The binder covered a mixed surface on a bacterial 4-hydroxybenzoyl-CoA thioesterase: a loop carrying an aspartate and a proline, a helix rich in aromatic rings, and a strand whose backbone offered hydrogen bonds.

Target sequence: MARSITMQQRIEFGDCDPAGIVWFPNYHRWLDAASRNYFIKCGLPPWRQTVVERGIVGTPIVSCNASFVCTASYDDVLTIETCIKEWRRKSFVQRHSVSRTTPGGDVQLVMRADEIRVFAMNDGERLRAIEVPADYIELCS

Starting minibinder, 85 residues: SGEHREQLIAFAEAVAAKLAALEAQATDPAAKQFIREFLGYVRGYIGFLEANSGMFNADNPNNRRAFVEAIEKLLEVSEERLRGQ

Structure prediction before any mutation:
Amino acid sequence: MARSITMQQRIEFGDCDPAGIVWFPNYHRWLDAASRNYFIKCGLPPWRQTVVERGIVGTPIVSCNASFVCTASYDDVLTIETCIKEWRRKSFVQRHSVSRTTPGGDVQLVMRADEIRVFAMNDGERLRAIEVPADYIELCS
Amino acid sequence: SGEHREQLIAFAEAVAAKLAALEAQATDPAAKQFIREFLGYVRGYIGFLEANSGMFNADNPNNRRAFVEAIEKLLEVSEERLRGQ
């Protein structure tokens, strides 16, 4: 198993629907931030730099498999643990485990997701998946 | 699957229709505003399912239950606020 990086996110009123439950699209936004944070913490250059130097625009999702266990609400603090489950030739599987800490101190698993992502290059017409750079694999090991 | 995803969308669209009817029947401008807000979130959930090809595995029954419960809670809260009018 490669390196594990954690990120914390406090849930605010504006992250919830009027019933007080986290609005599901926000999990997508938070997991995308966690995916990016993982690479920054591993020491990859930011995408604005990789696009200039290597043509790499980022790591779009090809597919995702998420399982929700319980809901979360404002004032919960999410702890998002991210790792690379598997490196493939032109893709990788990034795993996120999301737990909440309630104001009372209880810790509960909220959801887990496996994302299949690629390193993408813009070839002037469309994005394409490239072989995963060996130096990036080394940095994330 | 596409079948389960379409079933969830159809369910959410039925709830959106109920909220739209409630909004149209409400006479208090504040009540109309609250229902409009709730309706916006249900439509946002529909858009989330329609746009997100990988984020939500509709074949997982726990995911389907979680989605249905979130939508039902929105409807329940909106109906309670109307009764409080």

All structures were predicted, and every change in binding was computed from them, not measured.

At the start, the binder's second and third helices met the target loop around Asp17 and Pro18 and the rings of Trp23 and Phe24. The binder's connecting loop reached the target's helix and its strand around Ser67. Each round mutated the current lead, meaning the best design up to that point, and was compared with it.

## Round 1: a loop asparagine

With p.Asn60Leu, predicted binding was weaker. Binder Asn60 had hydrogen-bonded to target Ser67, which a leucine side chain cannot do. That loss is a plausible cause, although the mutant could not be placed reliably on the target. The starting design remained the current lead.

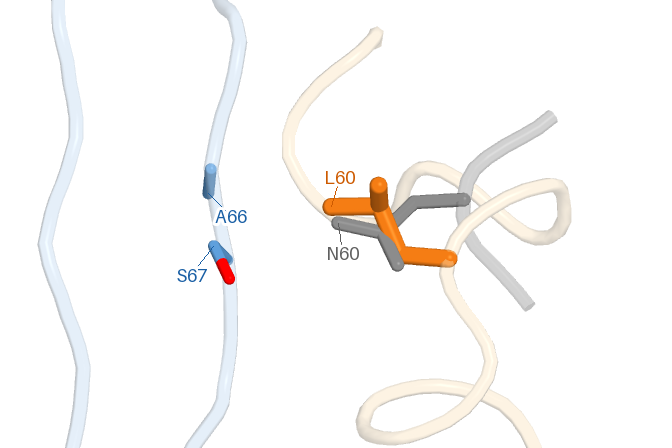
Binder mutation p.Asn60Leu, with the old side chain in gray, the new one in orange, and target Ala66 and Ser67 in blue. Dashes in these pictures mark polar contacts in a single prediction; only those that persist from model to model count as bonds in the text.

## Round 2: the loop and third helix

The combination p.Asn52Ser + p.Phe56Gln + p.Phe67Met sharply decreased predicted affinity and was dropped. Both binder phenylalanines had rested against target Phe24, and Phe56 also against target Phe68, while binder Asn52 only grazed target His28. Removing two rings may have stripped too much nonpolar packing, but no dependable complex emerged, and the mutations were not tested separately.

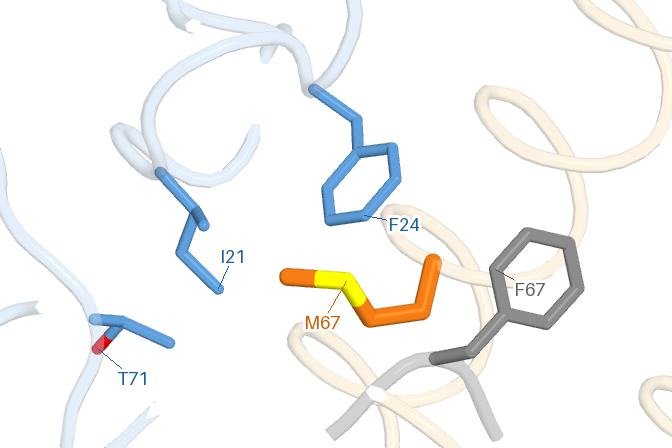
The p.Phe67Met site with target Ile21, Phe24 and Thr71.

## Round 3: two second-helix positions

The pair p.Glu37Phe + p.Tyr45Leu was strongly disfavored by the calculation and set aside. Binder Glu37 had lain against target Pro18, while Tyr45 had hydrogen-bonded to target Asp17 and contacted Trp23 and Phe24. Leucine lacks both the ring and the hydroxyl, a possible explanation, though the new contacts were too uncertain to read.

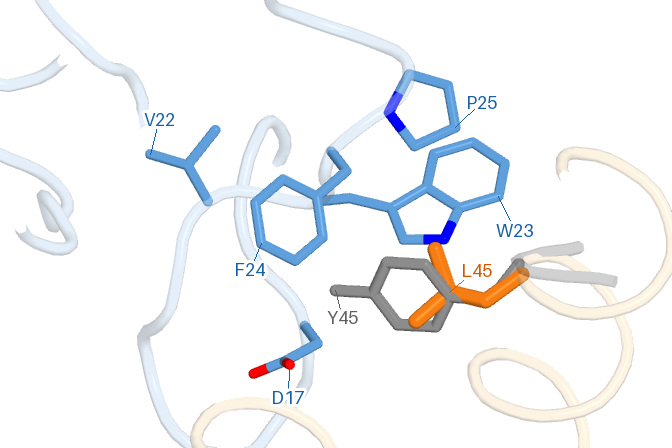
The p.Tyr45Leu site with target Asp17, Trp23 and Phe24.

## Round 4: phenylalanine to serine

With p.Phe38Ser, the modelled interaction got stronger, and this variant became the current lead. Binder Phe38 had pressed against target Pro18, which serine scarcely reached. Binder Phe34 now met that proline, while Glu37 drew back from it and binder Phe48 left target Phe24.

Binder Tyr41 gained a hydrogen bond to the backbone of target Cys16, and binder Tyr45 switched its bond from target Asp17 to the backbone of Phe24. Removing a bulky ring may have let the helix settle differently, so a mutation's neighbors deserve inspection too.

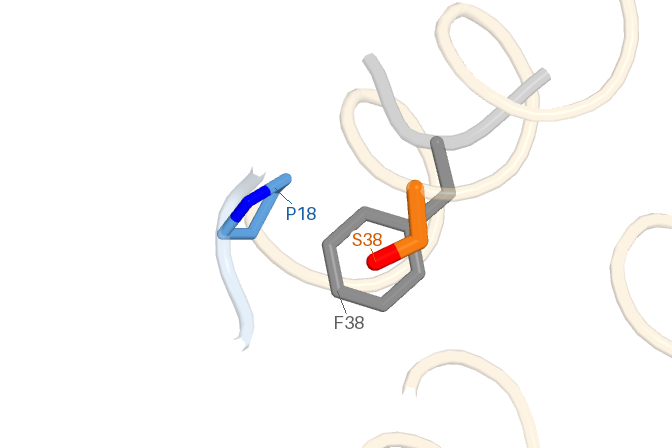
The p.Phe38Ser site beside target Pro18.

## Round 5: two arginines

Predicted binding was far weaker with p.Glu37Arg + p.Leu74Arg, and neither was kept. Binder Glu37 had only brushed target Pro18, whereas Leu74 had sat against target Asp17 and Pro18. Arginine near an aspartate can look attractive, but its long, charged side chain may have fitted poorly here. There was no trustworthy structure to check this against.

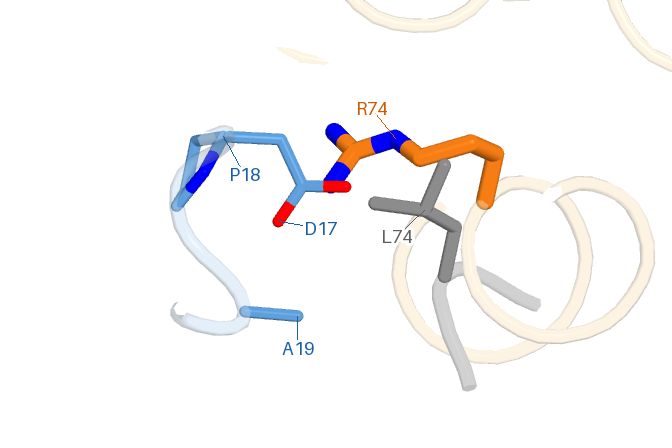
The p.Leu74Arg site with target Asp17, Pro18 and Ala19.

## Round 6: an arginine and two rings

The variant p.Glu37Arg + p.Leu74Phe + p.Val77Phe was expected to be a much weaker binder, so the current lead stood. All three positions faced the target loop, with binder Val77 just skimming target Ala19. The added rings may have crowded that loop, although the mutant's placement was unresolved.

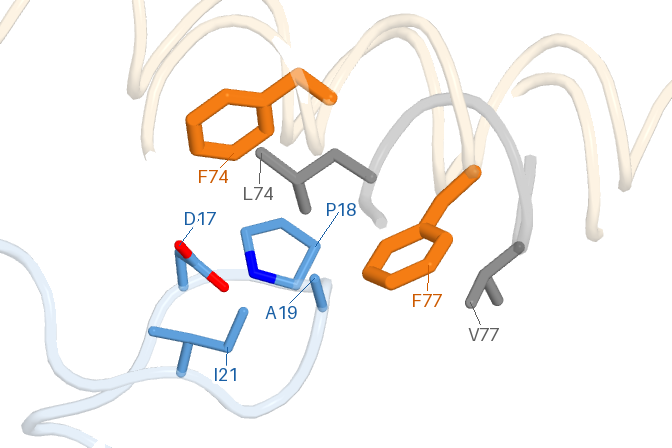
The p.Leu74Phe + p.Val77Phe sites with target Asp17, Pro18, Ala19 and Ile21.

## Round 7: a helix asparagine

On its own, p.Asn63Leu greatly decreased predicted affinity and was rejected. Binder Asn63 had hydrogen-bonded to the backbone of target Ala66 and Phe68, whereas leucine merely leaned on Phe68. Binder Asn60 also traded its bond with target Ser67 for one to the Ala66 backbone, and binder Asn62 met target Phe68. Exposed strand backbone needs polar partners, and these adjustments apparently could not replace the amide.

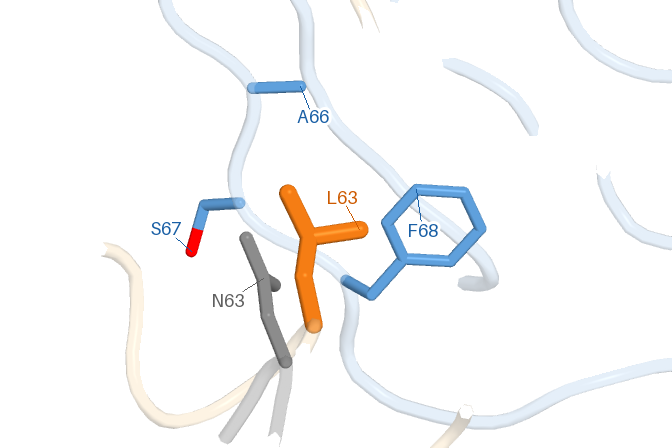
The p.Asn63Leu site with target Ala66, Ser67 and Phe68.

## Round 8: two phenylalanines

The pair p.Phe48Met + p.Phe67Leu was favored by the calculation and joined Ser38 in the current lead. Binder Met48 preserved the contact with target Pro25, while Leu67 largely gave up the one with target Phe24. Binder Met55 gained target Leu31 and Phe68, binder Asn63 added packing against Phe68, and binder Leu74 lost target Pro18. Slimmer side chains may have let the binder's loop sit closer, but neither mutation can be credited alone.

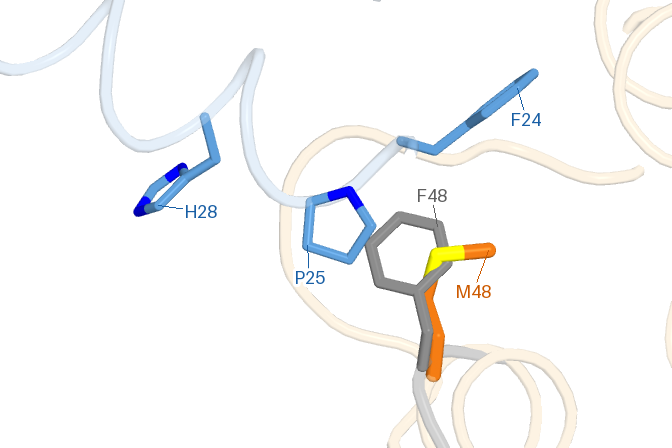
The p.Phe48Met site with target Phe24, Pro25 and His28.

## Round 9: tyrosine to methionine

After p.Tyr45Met, the modelled interaction got much weaker, so tyrosine stayed. Methionine still touched target Trp23 and Phe24 but lost the hydrogen bond to the Phe24 backbone. Binder Met55 and Phe56 also lost contacts with target aromatic residues, despite packing gains elsewhere. The tyrosine's rigid ring and hydroxyl probably helped position the wider interface.

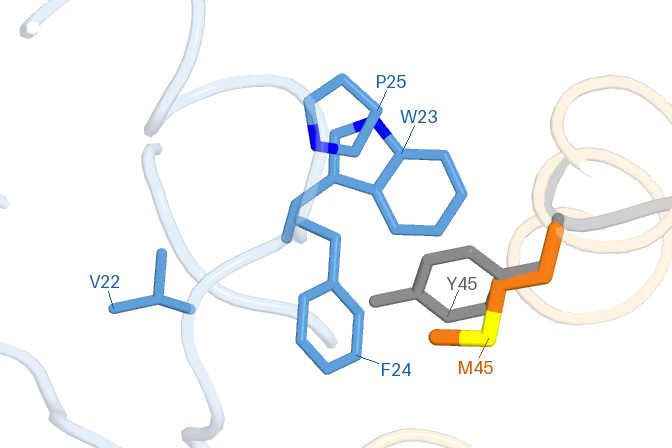
The p.Tyr45Met site with target Val22, Trp23, Phe24 and Pro25.

## Round 10: phenylalanine to lysine

The mutation p.Phe34Lys left predicted affinity essentially unchanged and was not adopted. Lysine hardly reached target Pro18, where the ring had rested, and binder Tyr41 lost its bond to target Cys16. New contacts from binder Leu74 to target Pro18 and from binder Val77 to target Ala19 may have compensated.

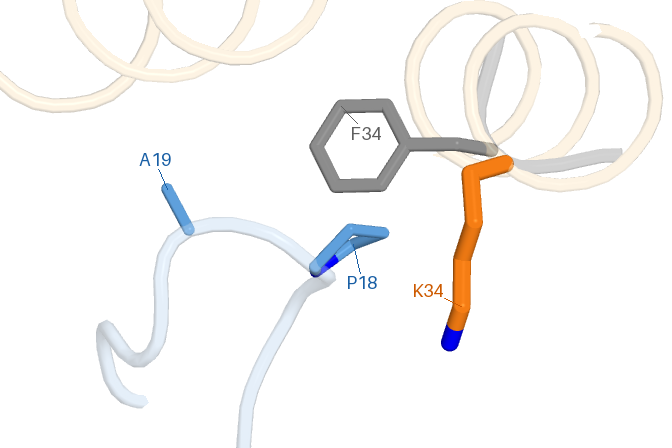
The p.Phe34Lys site with target Pro18 and Ala19.

## Round 11: along the third helix

Together, p.Arg65Tyr + p.Lys73Val + p.Leu74Tyr made predicted binding far weaker and were discarded. Binder Arg65 had hydrogen-bonded to the backbone of target Val69, while binder Lys73 and Leu74 had contacted target Ile21 and Asp17, respectively. Disturbing any of these could have mattered, and without a reliable complex the cause remained open.

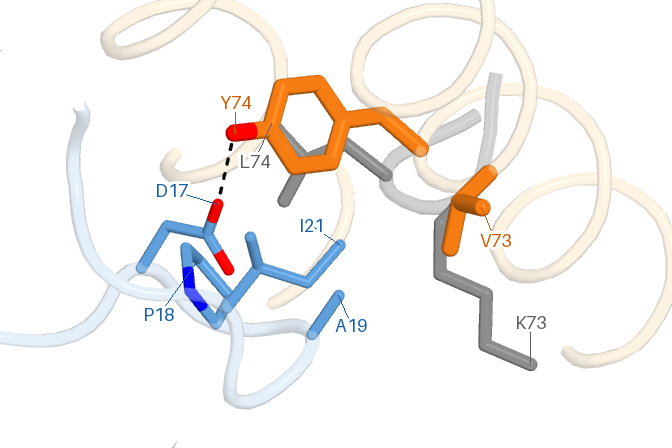
The p.Lys73Val + p.Leu74Tyr sites with target Asp17, Pro18, Ala19 and Ile21.

## Round 12: a charge in the loop

With p.Met55Arg, predicted binding was about the same, and methionine was retained. It had spread across target Tyr27, His28, Leu31, Cys64, Ala66 and Phe68. Arginine kept only His28 but formed a salt bridge with target Asp32. The charge pair seems to have roughly repaid the lost packing.

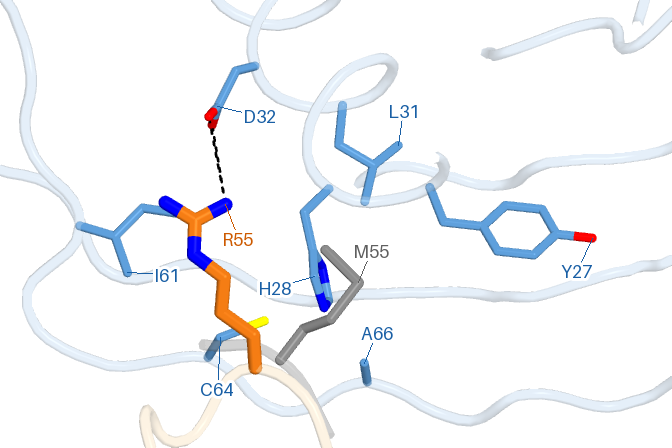
The p.Met55Arg site with target Tyr27, His28, Leu31 and Asp32.

## Round 13: both interface helices

Predicted affinity increased with p.Phe34Leu + p.Tyr41Arg + p.Ala66Val, and all three entered the current lead. Binder Leu34 made only glancing contact with target Pro18. Binder Arg41 stayed against target Asp17 and Trp23, without the tyrosine's Pro18 contact or Cys16 hydrogen bond. Where binder Ala66 had met target Phe24, valine also reached Phe68 and Cys70.

Elsewhere, binder Glu37, Leu74 and Val77 gained contacts with the target loop, while Met48 left target Pro25. Valine may have filled spare nonpolar space, and arginine's charge may have suited the nearby aspartate, but their contributions were not separated.

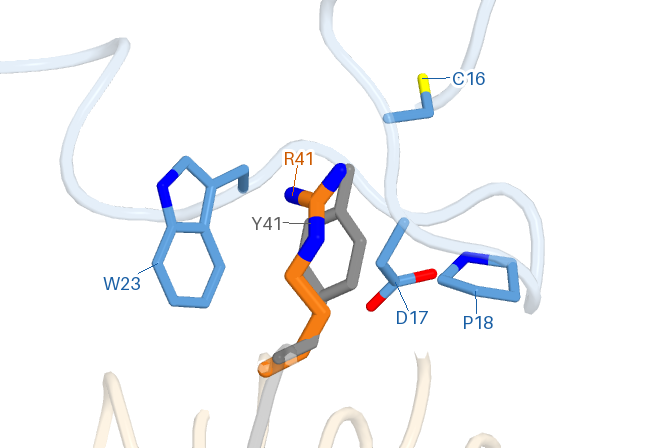
The p.Tyr41Arg site with target Cys16, Asp17, Pro18 and Trp23.

## Round 14: two amides

The calculation disfavored p.Tyr45Gln + p.Ala70Asn, leaving the current lead in place. Binder Gln45 kept target Trp23 but lost both packing and hydrogen bonding with Phe24, which binder Val66 also left. Binder Asn70 retained alanine's contact with target Ile21 and added a hydrogen bond to Asp17. As in round 9, losing the tyrosine may have outweighed the gains.

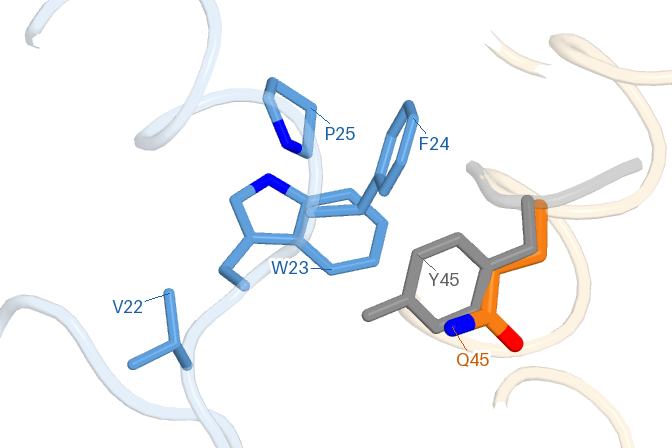
The p.Tyr45Gln site with target Val22, Trp23, Phe24 and Pro25.

## Round 15: a shorter acid and a ring

The modelled interaction held roughly steady with p.Glu37Asp + p.Met55Phe, which was not carried forward. The shorter binder Asp37 nearly lost touch with target Pro18. Binder Phe55 kept methionine's partners and added target Phe68 and Met111. The effects may have cancelled, or both may have been small.

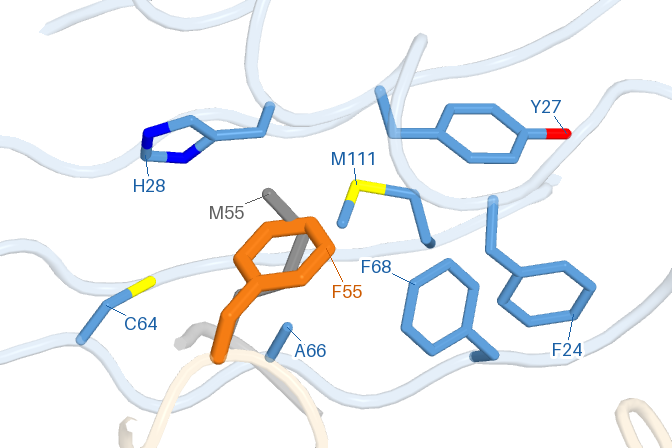
The p.Met55Phe site with target Tyr27, His28, Phe68 and Met111.

## Round 16: leucine to phenylalanine

The single mutant p.Leu74Phe was expected to be a far weaker binder, and leucine stayed. The ring kept contact with target Asp17 but exchanged Pro18 for Ala19. Binder Lys73 also met target Ala19, and binder Glu37 lost target Pro18. Extra bulk probably disturbed the fit against this loop, consistent with the larger residues tried here in rounds 5, 6 and 11.

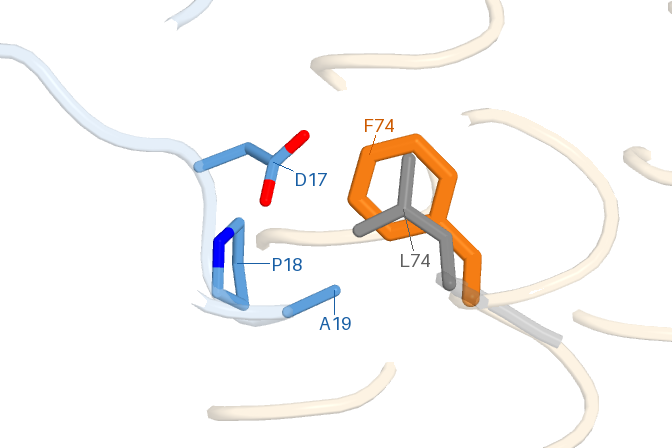
The p.Leu74Phe site with target Asp17, Pro18 and Ala19.

## The resulting design

The best design was the round 13 variant, carrying p.Phe34Leu + p.Phe38Ser + p.Tyr41Arg + p.Phe48Met + p.Ala66Val + p.Phe67Leu. Its predicted binding was far stronger than that of the start, and its interface was modelled with confidence.

Final sequence: SGEHREQLIAFAEAVAAKLAALEAQATDPAAKQLIRESLGRVRGYIGMLEANSGMFNADNPNNRRVLVEAIEKLLEVSEERLRGQ

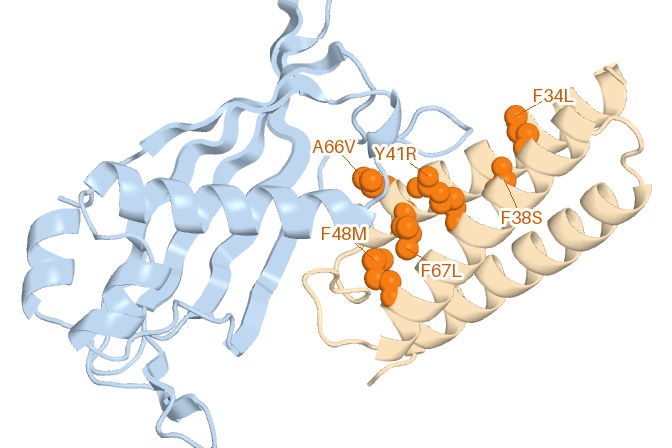
The whole final complex, with the target in pale blue, the binder in pale orange, and side chains that differ from the start as orange spheres.

The predictions favored a binder with Tyr45 against target Trp23 and Phe24, bonded to the Phe24 backbone, and with Asn60 and Asn63 supplying hydrogen bonds to the target strand. Beside target Asp17 and Pro18, they favored leucine at binder position 74.

They also preferred a small serine at binder position 38 and, as groups, Met48 with Leu67, and Leu34 with Arg41 and Val66. Binder positions 34 and 55 tolerated either nonpolar or positively charged side chains. The changes to avoid, according to the calculations, were nonpolar replacements for the two asparagines, loss of Tyr45 and larger residues at position 74, even where these brought new contacts.